# Designing a minibinder for a thioredoxin fold protein

The target is a thioredoxin fold domain-containing protein from Flavobacteriaceae.

Target sequence: MDLAKKEDKPLFLFFTGSDWCGWCIRLQKEVFKTPEFEAWAKEKVVLVELDFPRRTEQTTELKDQNNQLQQAFAVQGFPTVWFAKGTNKSGKINFEQLGSTGYVAGGPGAWLSGADQIIAKFVHDSKKESAAKRLKPKK

Starting binder sequence: NDDEEELGALSSRDAREMLQMARDLLVMGARMNPNLREAVATPYRYALEDGRDLFPGLSARQRRAVVRLAVRQFLAQ

Here is the predicted structure of the unmutated complex.
């Protein structure tokens, strides 16, 4: 369960209905299933899909986890993508909300422009920033 | 009307779920496109395309009937 070992990236929480939500399917076809998005997502975020199917089964545990996140982020419509920073306090994961977006027409460029503005709010951990500070300031 | 008669013979679950999908496409399409006739045309096509894959138990004729019903209901509001 340590699939996102480099948690120095924002979480990309995709609230979707894979077997009933028409605009969710459109967003995936027009943006998420493009090479531009795939390259961006691999580099910029930790992608988490929160699916709410109506015609396939999920385990009770998965349904409960998804419902809890939907409530915590106050998601009232699909598709919704929330960007957040996960923080560990006392063994529990908290979420610092960075912002949300939904369907945006105009293909991957238009969608990613908005997403980049939102994730620009992400503050990196200081340990990673000390390594990154080797980028050259002007003398 | 003729589309309602055709739909009366359909599985109520599949037809009801596809109808809801088409309604959702129309609502968001209308928010994105101020020209109402154009706002209907694109969601109509998307509902038929995605409906083929999501509802394989409905025939093409049945899927058209569902989408036409959704459009009729949307425009009556």
């Amino acid at each position: 369960m340590d699939l996102a070992k480099k948690e120095d990236k924002p979480l990309f929480l995709f609230f979707t209905g894979s077997d009933w939500c028409g605009w969710c399917i459109r967003l995936q076809k027009e943006v998420f299933k493009t090479p531009e998005f795939e390259a961006w997502a691999k580099e910029k975020v930790v992608l988490v899909e929160l699916d709410f199917p109506r015609r396939t089964e999920q385990t009770t545990e998965l349904k409960d986890q998804n419902n809890q996140l939907q409530q915590a982020f106050a998601v009232q419509g699909f598709p919704t993508v929330w960007f957040a920073k996960g923080t560990n306090k006392s063994g529990k994961i908290n979420f610092e909300q960075l912002g949300s977006t939904g369907y945006v027409a105009g293909g991957p460029g238009a969608w990613l422009s908005g997403a980049d503005q939102i994730i620009a709010k992400f503050v990196h951990d200081s340990k990673k920033e000390s390594a990154a500070k080797r980028l050259k300031p002007k003398k | 009307n003729d589309d309602e008669e055709e739909l009366g013979a359909l599985s109520s679950r599949d037809a009801r779920e596809m109808l809801q999908m088409a309604r959702d496409l129309l609502v968001m399409g209308a928010r994105m496109n101020p020209n109402l006739r154009e706002a209907v045309a694109t969601p109509y096509r998307y509902a038929l395309e995605d409906g083929r894959d999501l509802f394989p138990g409905l025939s093409a004729r049945q899927r058209r009937a569902v989408v036409r019903l959704a459009v009729r209901q949307f425009l009556a509001q």

All structures and binding effects described here were predicted by computation, not measured in a laboratory.

1. As a result of M18L, much of the predicted affinity was lost. The binder's Met18, in helix 2, had no steady contact with the target, yet the leucine variant could not be placed with confidence. The contacts did not explain this, though branched leucine may have fitted the binder's own core less well. The starting design remained the parent.

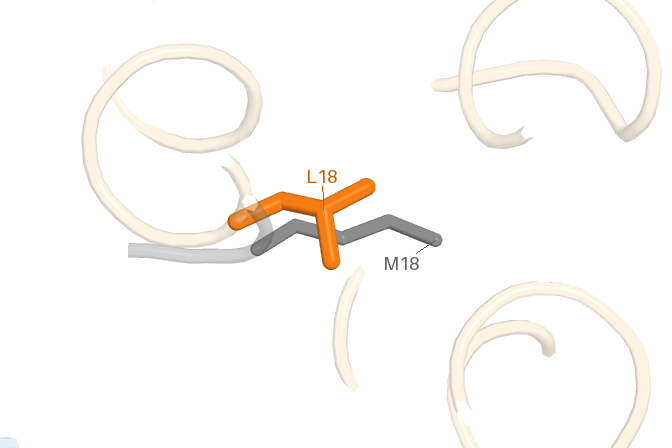
The M18L site, with the old side chain gray, the new one orange, and no target residue (blue in other close-ups) near enough to draw. Only one of the repeated predictions is pictured each time, with dashes for its possible hydrogen bonds; only those that persist from model to model count as bonds in the text.

2. For Y46R, the computed verdict was much worse binding. In binder helix 3, Tyr46 had rested against the target's Trp23 and Arg26 and hydrogen-bonded to its Glu30. With arginine, no reliable binding pose emerged. Removing the ring and putting a positive charge beside target Arg26 were both plausible causes, and the parent was kept.

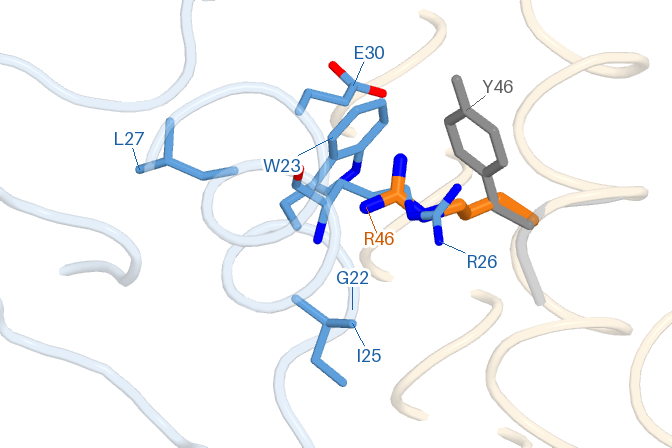
Y46R laid onto the parent's pose, near target Trp23, Arg26 and Glu30.

3. What R37P and T42Q did together, relative to the parent, was improve predicted binding. Neither helix 3 position touched the target steadily before or after, so any benefit was probably indirect, perhaps through the shape of the helix. The two contributions could not be separated, and both mutations were carried forward.

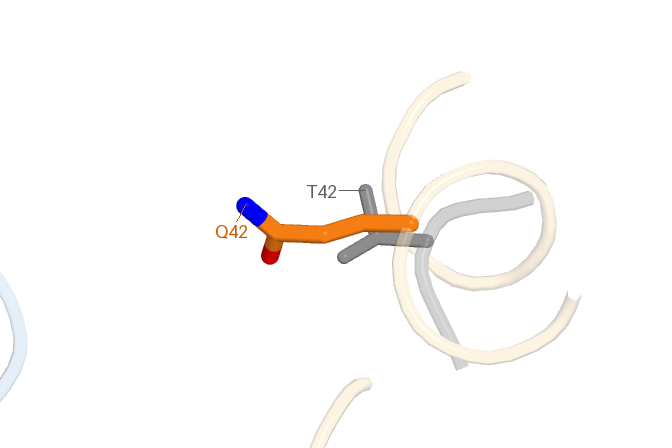
The T42Q site, with no target residue close enough to be drawn.

4. According to the model, M21F boosted binding greatly. In binder helix 2, Met21 had touched only the target's Gly22, whereas phenylalanine also reached its Trp20 and Ile25. Glycine has no side chain, and a flat ring probably covered the surface around it better. The variant became the parent, despite losing a hydrogen bond from binder Arg13 to the backbone of target Arg54.

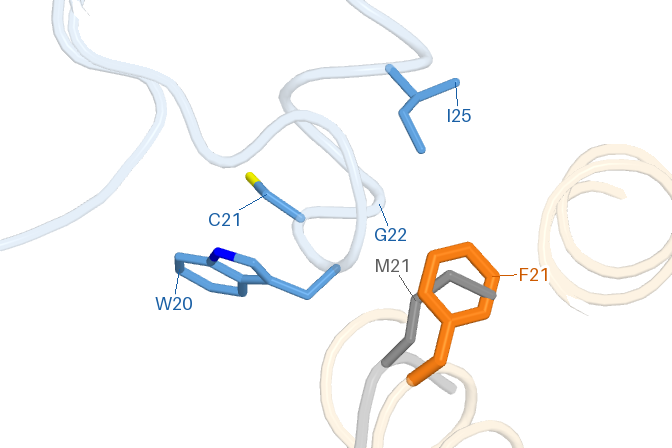
M21F beside target Trp20, Cys21, Gly22 and Ile25.

5. When E49K was applied, predicted binding went down. Glu49, in binder helix 3, had formed a salt bridge with the target's Arg26, but lysine found no steady partner. Binder Phe21 also lost touch with target Ile25. The charge reversal probably exchanged attraction for repulsion, and Glu49 was retained.

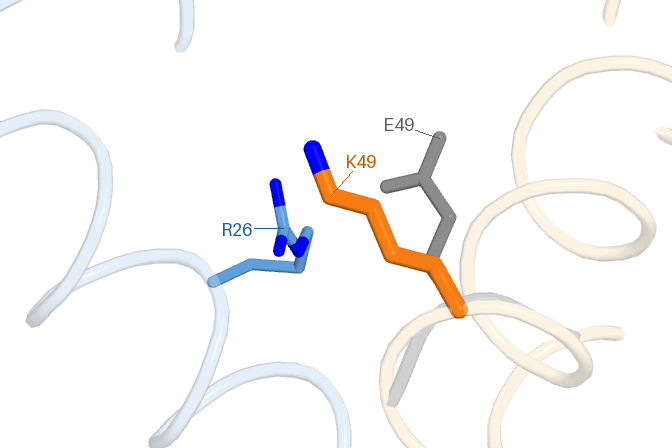
E49K beside target Arg26.

6. The variant carrying L25I and M28F was predicted to be a far weaker binder than the parent. Both helix 2 positions kept their partners: residue 25 still met the target's Gly22 and Trp23, with a backbone hydrogen bond to the latter, and residue 28 still met that tryptophan. The contacts therefore left the drop unexplained. Isoleucine's branch near the backbone or phenylalanine's rigid ring may have fitted poorly, and neither was kept.

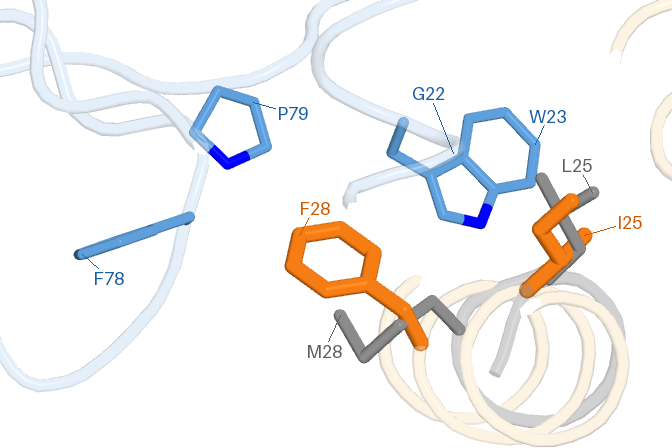
L25I and M28F with target Gly22, Trp23, Phe78 and Pro79.

7. With L54K and F55V, expected affinity fell sharply. Binder Leu54, in helix 3, had lain against the target's Asp19 and Ile25 and made a backbone hydrogen bond to its Arg55. Lysine retained Asp19 and bonded to its backbone, but gave up the other contacts and brought positive charge near that arginine. In the following loop, valine lost the contact binder Phe55 had made with target Arg55.

Elsewhere, binder Gln42 reached target Trp23, while binder Asp50 left target Ile25. Repulsion and poorer packing could both have contributed, and the parent stayed.

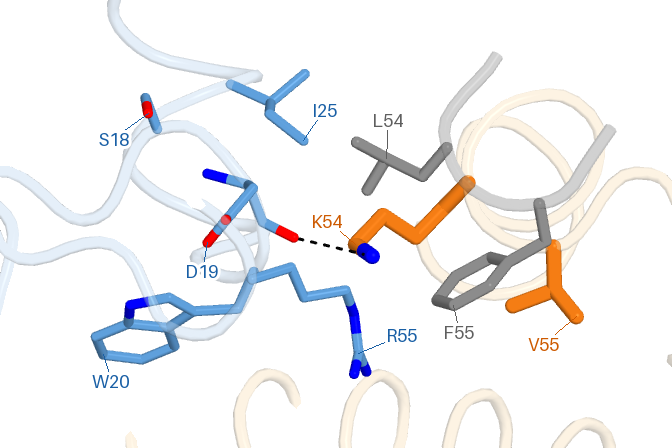
L54K and F55V near target Asp19, Ile25 and Arg55.

8. For P43T with D53E, the computed verdict was improved binding. In binder helix 3, Pro43 had only grazed the target's Trp23, and threonine settled against it. Binder Asp53 had hardly reached target Lys29, whereas the longer glutamate formed a salt bridge with it, as binder Glu49 now did too. Either the packing or the charge pairing could have helped, and both mutations entered the parent.

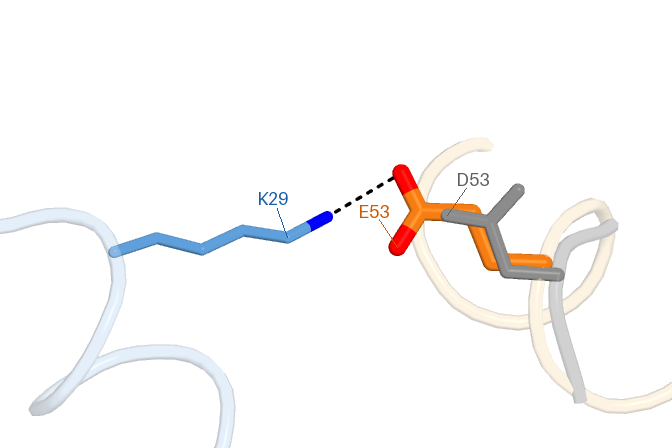
D53E beside target Lys29.

9. The effect of L25S and D50Y was to reduce predicted binding severely, leaving no dependable model of the complex. Serine removed the binder's hydrophobic cover over target Gly22 and Trp23. Tyrosine replaced binder Asp50, a helix 3 residue that had touched target Ile25 and formed salt bridges with Arg26 and Lys29. Either loss might have sufficed, and the pair was discarded.

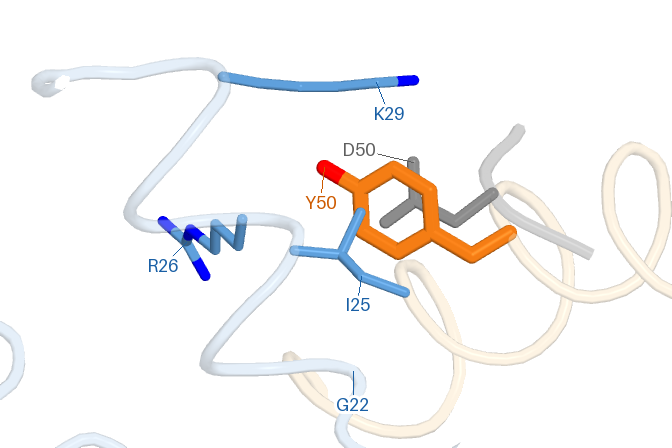
D50Y near target Gly22, Ile25, Arg26 and Lys29.

10. In the predictions, M32D with Y46W appeared to compromise binding badly. Met32, in binder helix 2, had nestled against the target's Trp23 and Tyr103, but aspartate merely brushed the tyrosine. Binder Trp46 kept target Trp23 and Arg26 and added Glu30, while binder Thr43 lost its contact with Trp23 and binder Glu49 its bridge to Arg26.

Hydrogen bonds involving binder Arg13 and Asp24 reappeared, evidently without compensating. A charge on an aromatic surface, crowding by the larger ring, or both could have been responsible. The parent was unchanged.

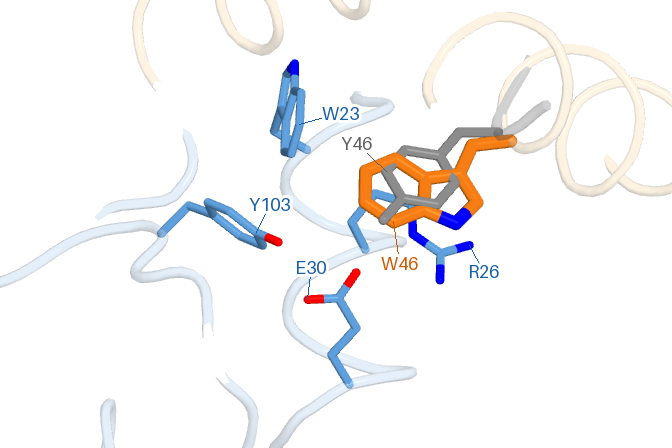
Y46W among target Trp23, Arg26, Glu30 and Tyr103.

11. When F55Y was applied, predicted binding stayed about flat. The binder's tyrosine leaned on target Arg55 as phenylalanine had, suggesting that the added hydroxyl mattered little. Binder Glu17 no longer packed against that arginine, and binder Glu49 lost its bridge to target Lys29, apparently at little cost. Phe55 stayed in the parent.

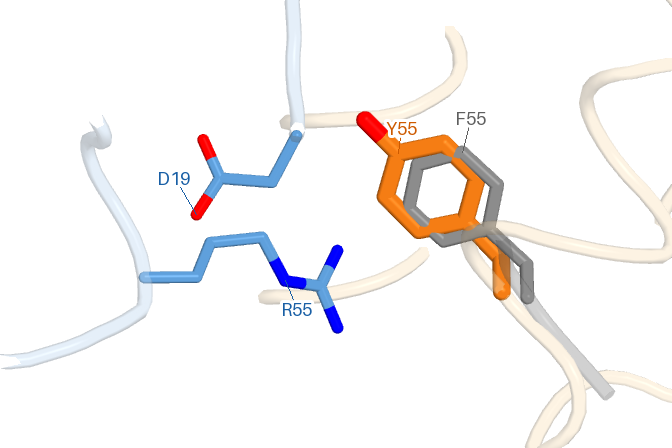
F55Y near target Asp19 and Arg55.

12. The variant with F21V and M28E was modelled as a weaker binder than the parent. The binder's small valine still reached target Trp20 but no longer Gly22, and binder Leu54 lost contact with target Ile25. Glutamate at binder position 28 still touched target Trp23, though with a charged group. Both mutations plausibly weakened the hydrophobic contact, and neither was adopted.

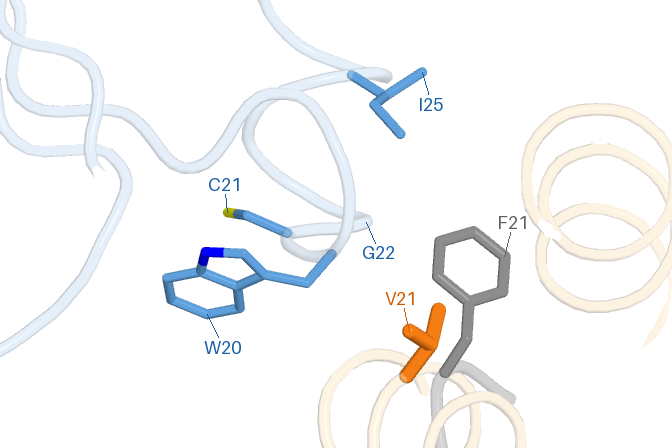
F21V beside target Trp20, Cys21, Gly22 and Ile25.

13. As a result of F21W and L54F, a great deal of predicted affinity was lost. Binder Trp21 kept target Trp20 and Gly22 and added a hydrogen bond to the Trp20 backbone. Binder Phe54 kept leucine's partners and also reached target Trp20 and Cys21. Meanwhile, binder Glu17, Thr43 and Glu49 lost contacts with target Arg55, Trp23 and Lys29, respectively. Two enlarged side chains may have crowded the same patch despite their new contacts, and the parent was retained.

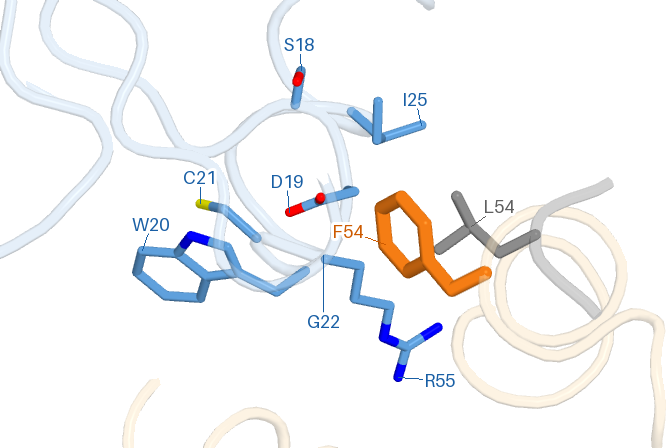
L54F near target Asp19, Trp20, Cys21, Ile25 and Arg55.

14. For L25F with D50E, the computed verdict was much worse binding. Binder Phe25 kept leucine's contacts and extended to target Arg26. Binder Glu50 preserved the salt bridges to target Arg26 and Lys29, but now lay against that arginine instead of target Ile25. Binder Glu17, Thr43 and Glu49 lost the same contacts as in the previous variant. Extra bulk converging on Arg26 may have spoiled the fit, and the pair was dropped.

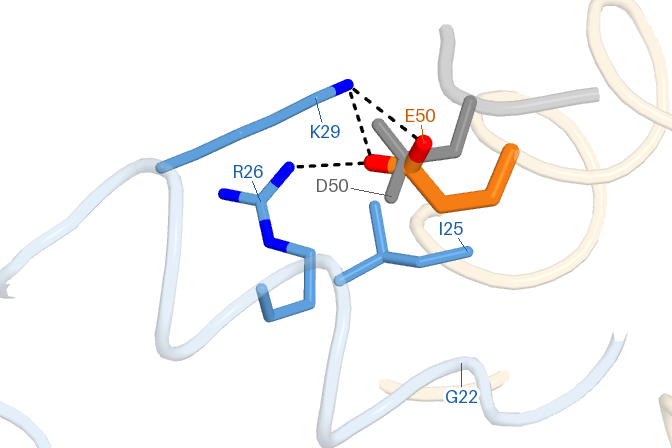
D50E near target Ile25, Arg26 and Lys29.

15. What E53G and L54Y did, relative to the parent, was greatly reduce predicted binding. Glycine removed binder Glu53's salt bridge to target Lys29, and binder Glu49's bridge to it also disappeared, as did binder Glu17's packing against target Arg55. Binder Tyr54 kept leucine's partners and added a hydrogen bond to the backbone of target Ser18. Lost charge pairing, glycine's tendency to loosen helices and the bulkier ring were all possible causes. The parent stayed.

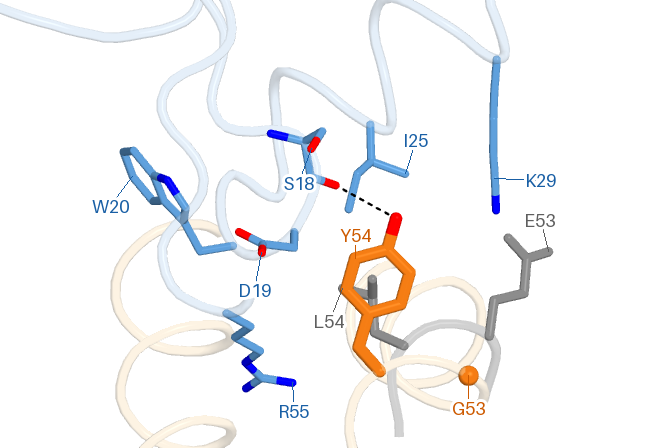
L54Y and E53G near target Ser18, Asp19, Ile25, Lys29 and Arg55.

16. According to the model, L25M appeared roughly neutral for binding. The binder's methionine reproduced leucine's contacts with target Gly22 and Trp23, including the backbone hydrogen bond, probably because it is similarly sized and hydrophobic. Binder Glu17 and Thr43 lost their packing against target Arg55 and Trp23 without evident penalty. Leu25 was kept.

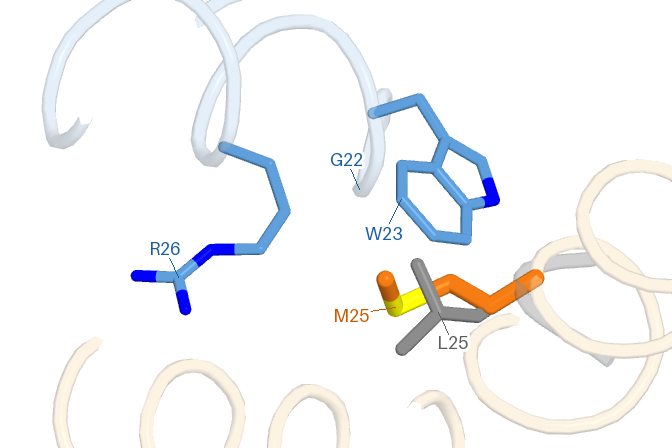
L25M beside target Gly22, Trp23 and Arg26.

17. When M32G and Y46D were applied, predicted binding went down steeply, and no trustworthy pose was found. Glycine removed the binder side chain that had met target Trp23 and Tyr103, while aspartate replaced the ring that had met target Trp23 and Arg26. Uncovering the tryptophan at both positions was a likely cause, and the variant was set aside.

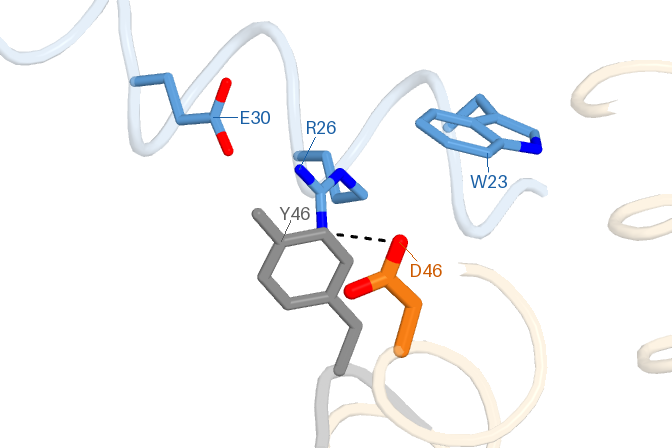
Y46D near target Trp23, Arg26 and Glu30.

The best design overall was variant 8, which carried M21F, R37P, T42Q, P43T and D53E. It was predicted to bind far better than the starting design, with a confidently modelled interface.

Final binder sequence: NDDEEELGALSSRDAREMLQFARDLLVMGARMNPNLPEAVAQTYRYALEDGRELFPGLSARQRRAVVRLAVRQFLAQ

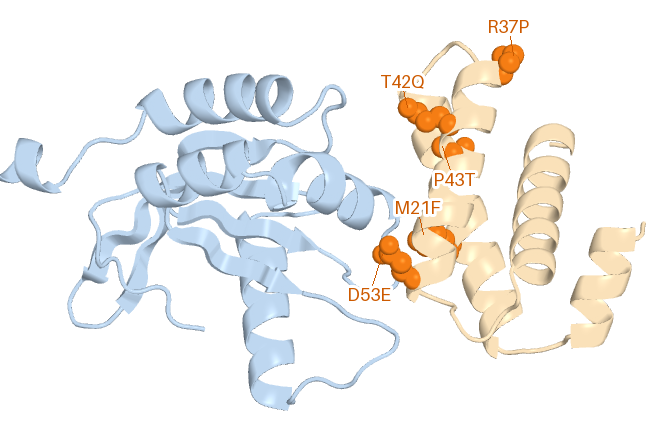
The final complex, with the target pale blue, the binder pale orange and side chains that differ from the start shown as orange spheres.

The predictions favored a hydrophobic face over the target's Trp20, Gly22 and Trp23. Phenylalanine at binder position 21 gave the clearest single gain. Leucine or methionine suited position 25, while Met28, Met32, Thr43 and Tyr46 completed the binder's cover around target Trp23.

They also favored acidic side chains, binder Glu49, Asp50 and Glu53, opposite the target's Arg26 and Lys29. Binder Leu54 sat against target Asp19 and Ile25, and target Arg55 was met by binder Glu17 and by phenylalanine or tyrosine at binder position 55.

The predictions argued against positive charge at binder positions 46, 49 and 54, small or charged replacements in the hydrophobic face, and larger rings at the already filled positions 21, 25, 28, 46 and 54. Most of that evidence came from paired mutations, so blame for any one position remained uncertain. Keeping Met18 was also favored, although it made no steady contact with the target.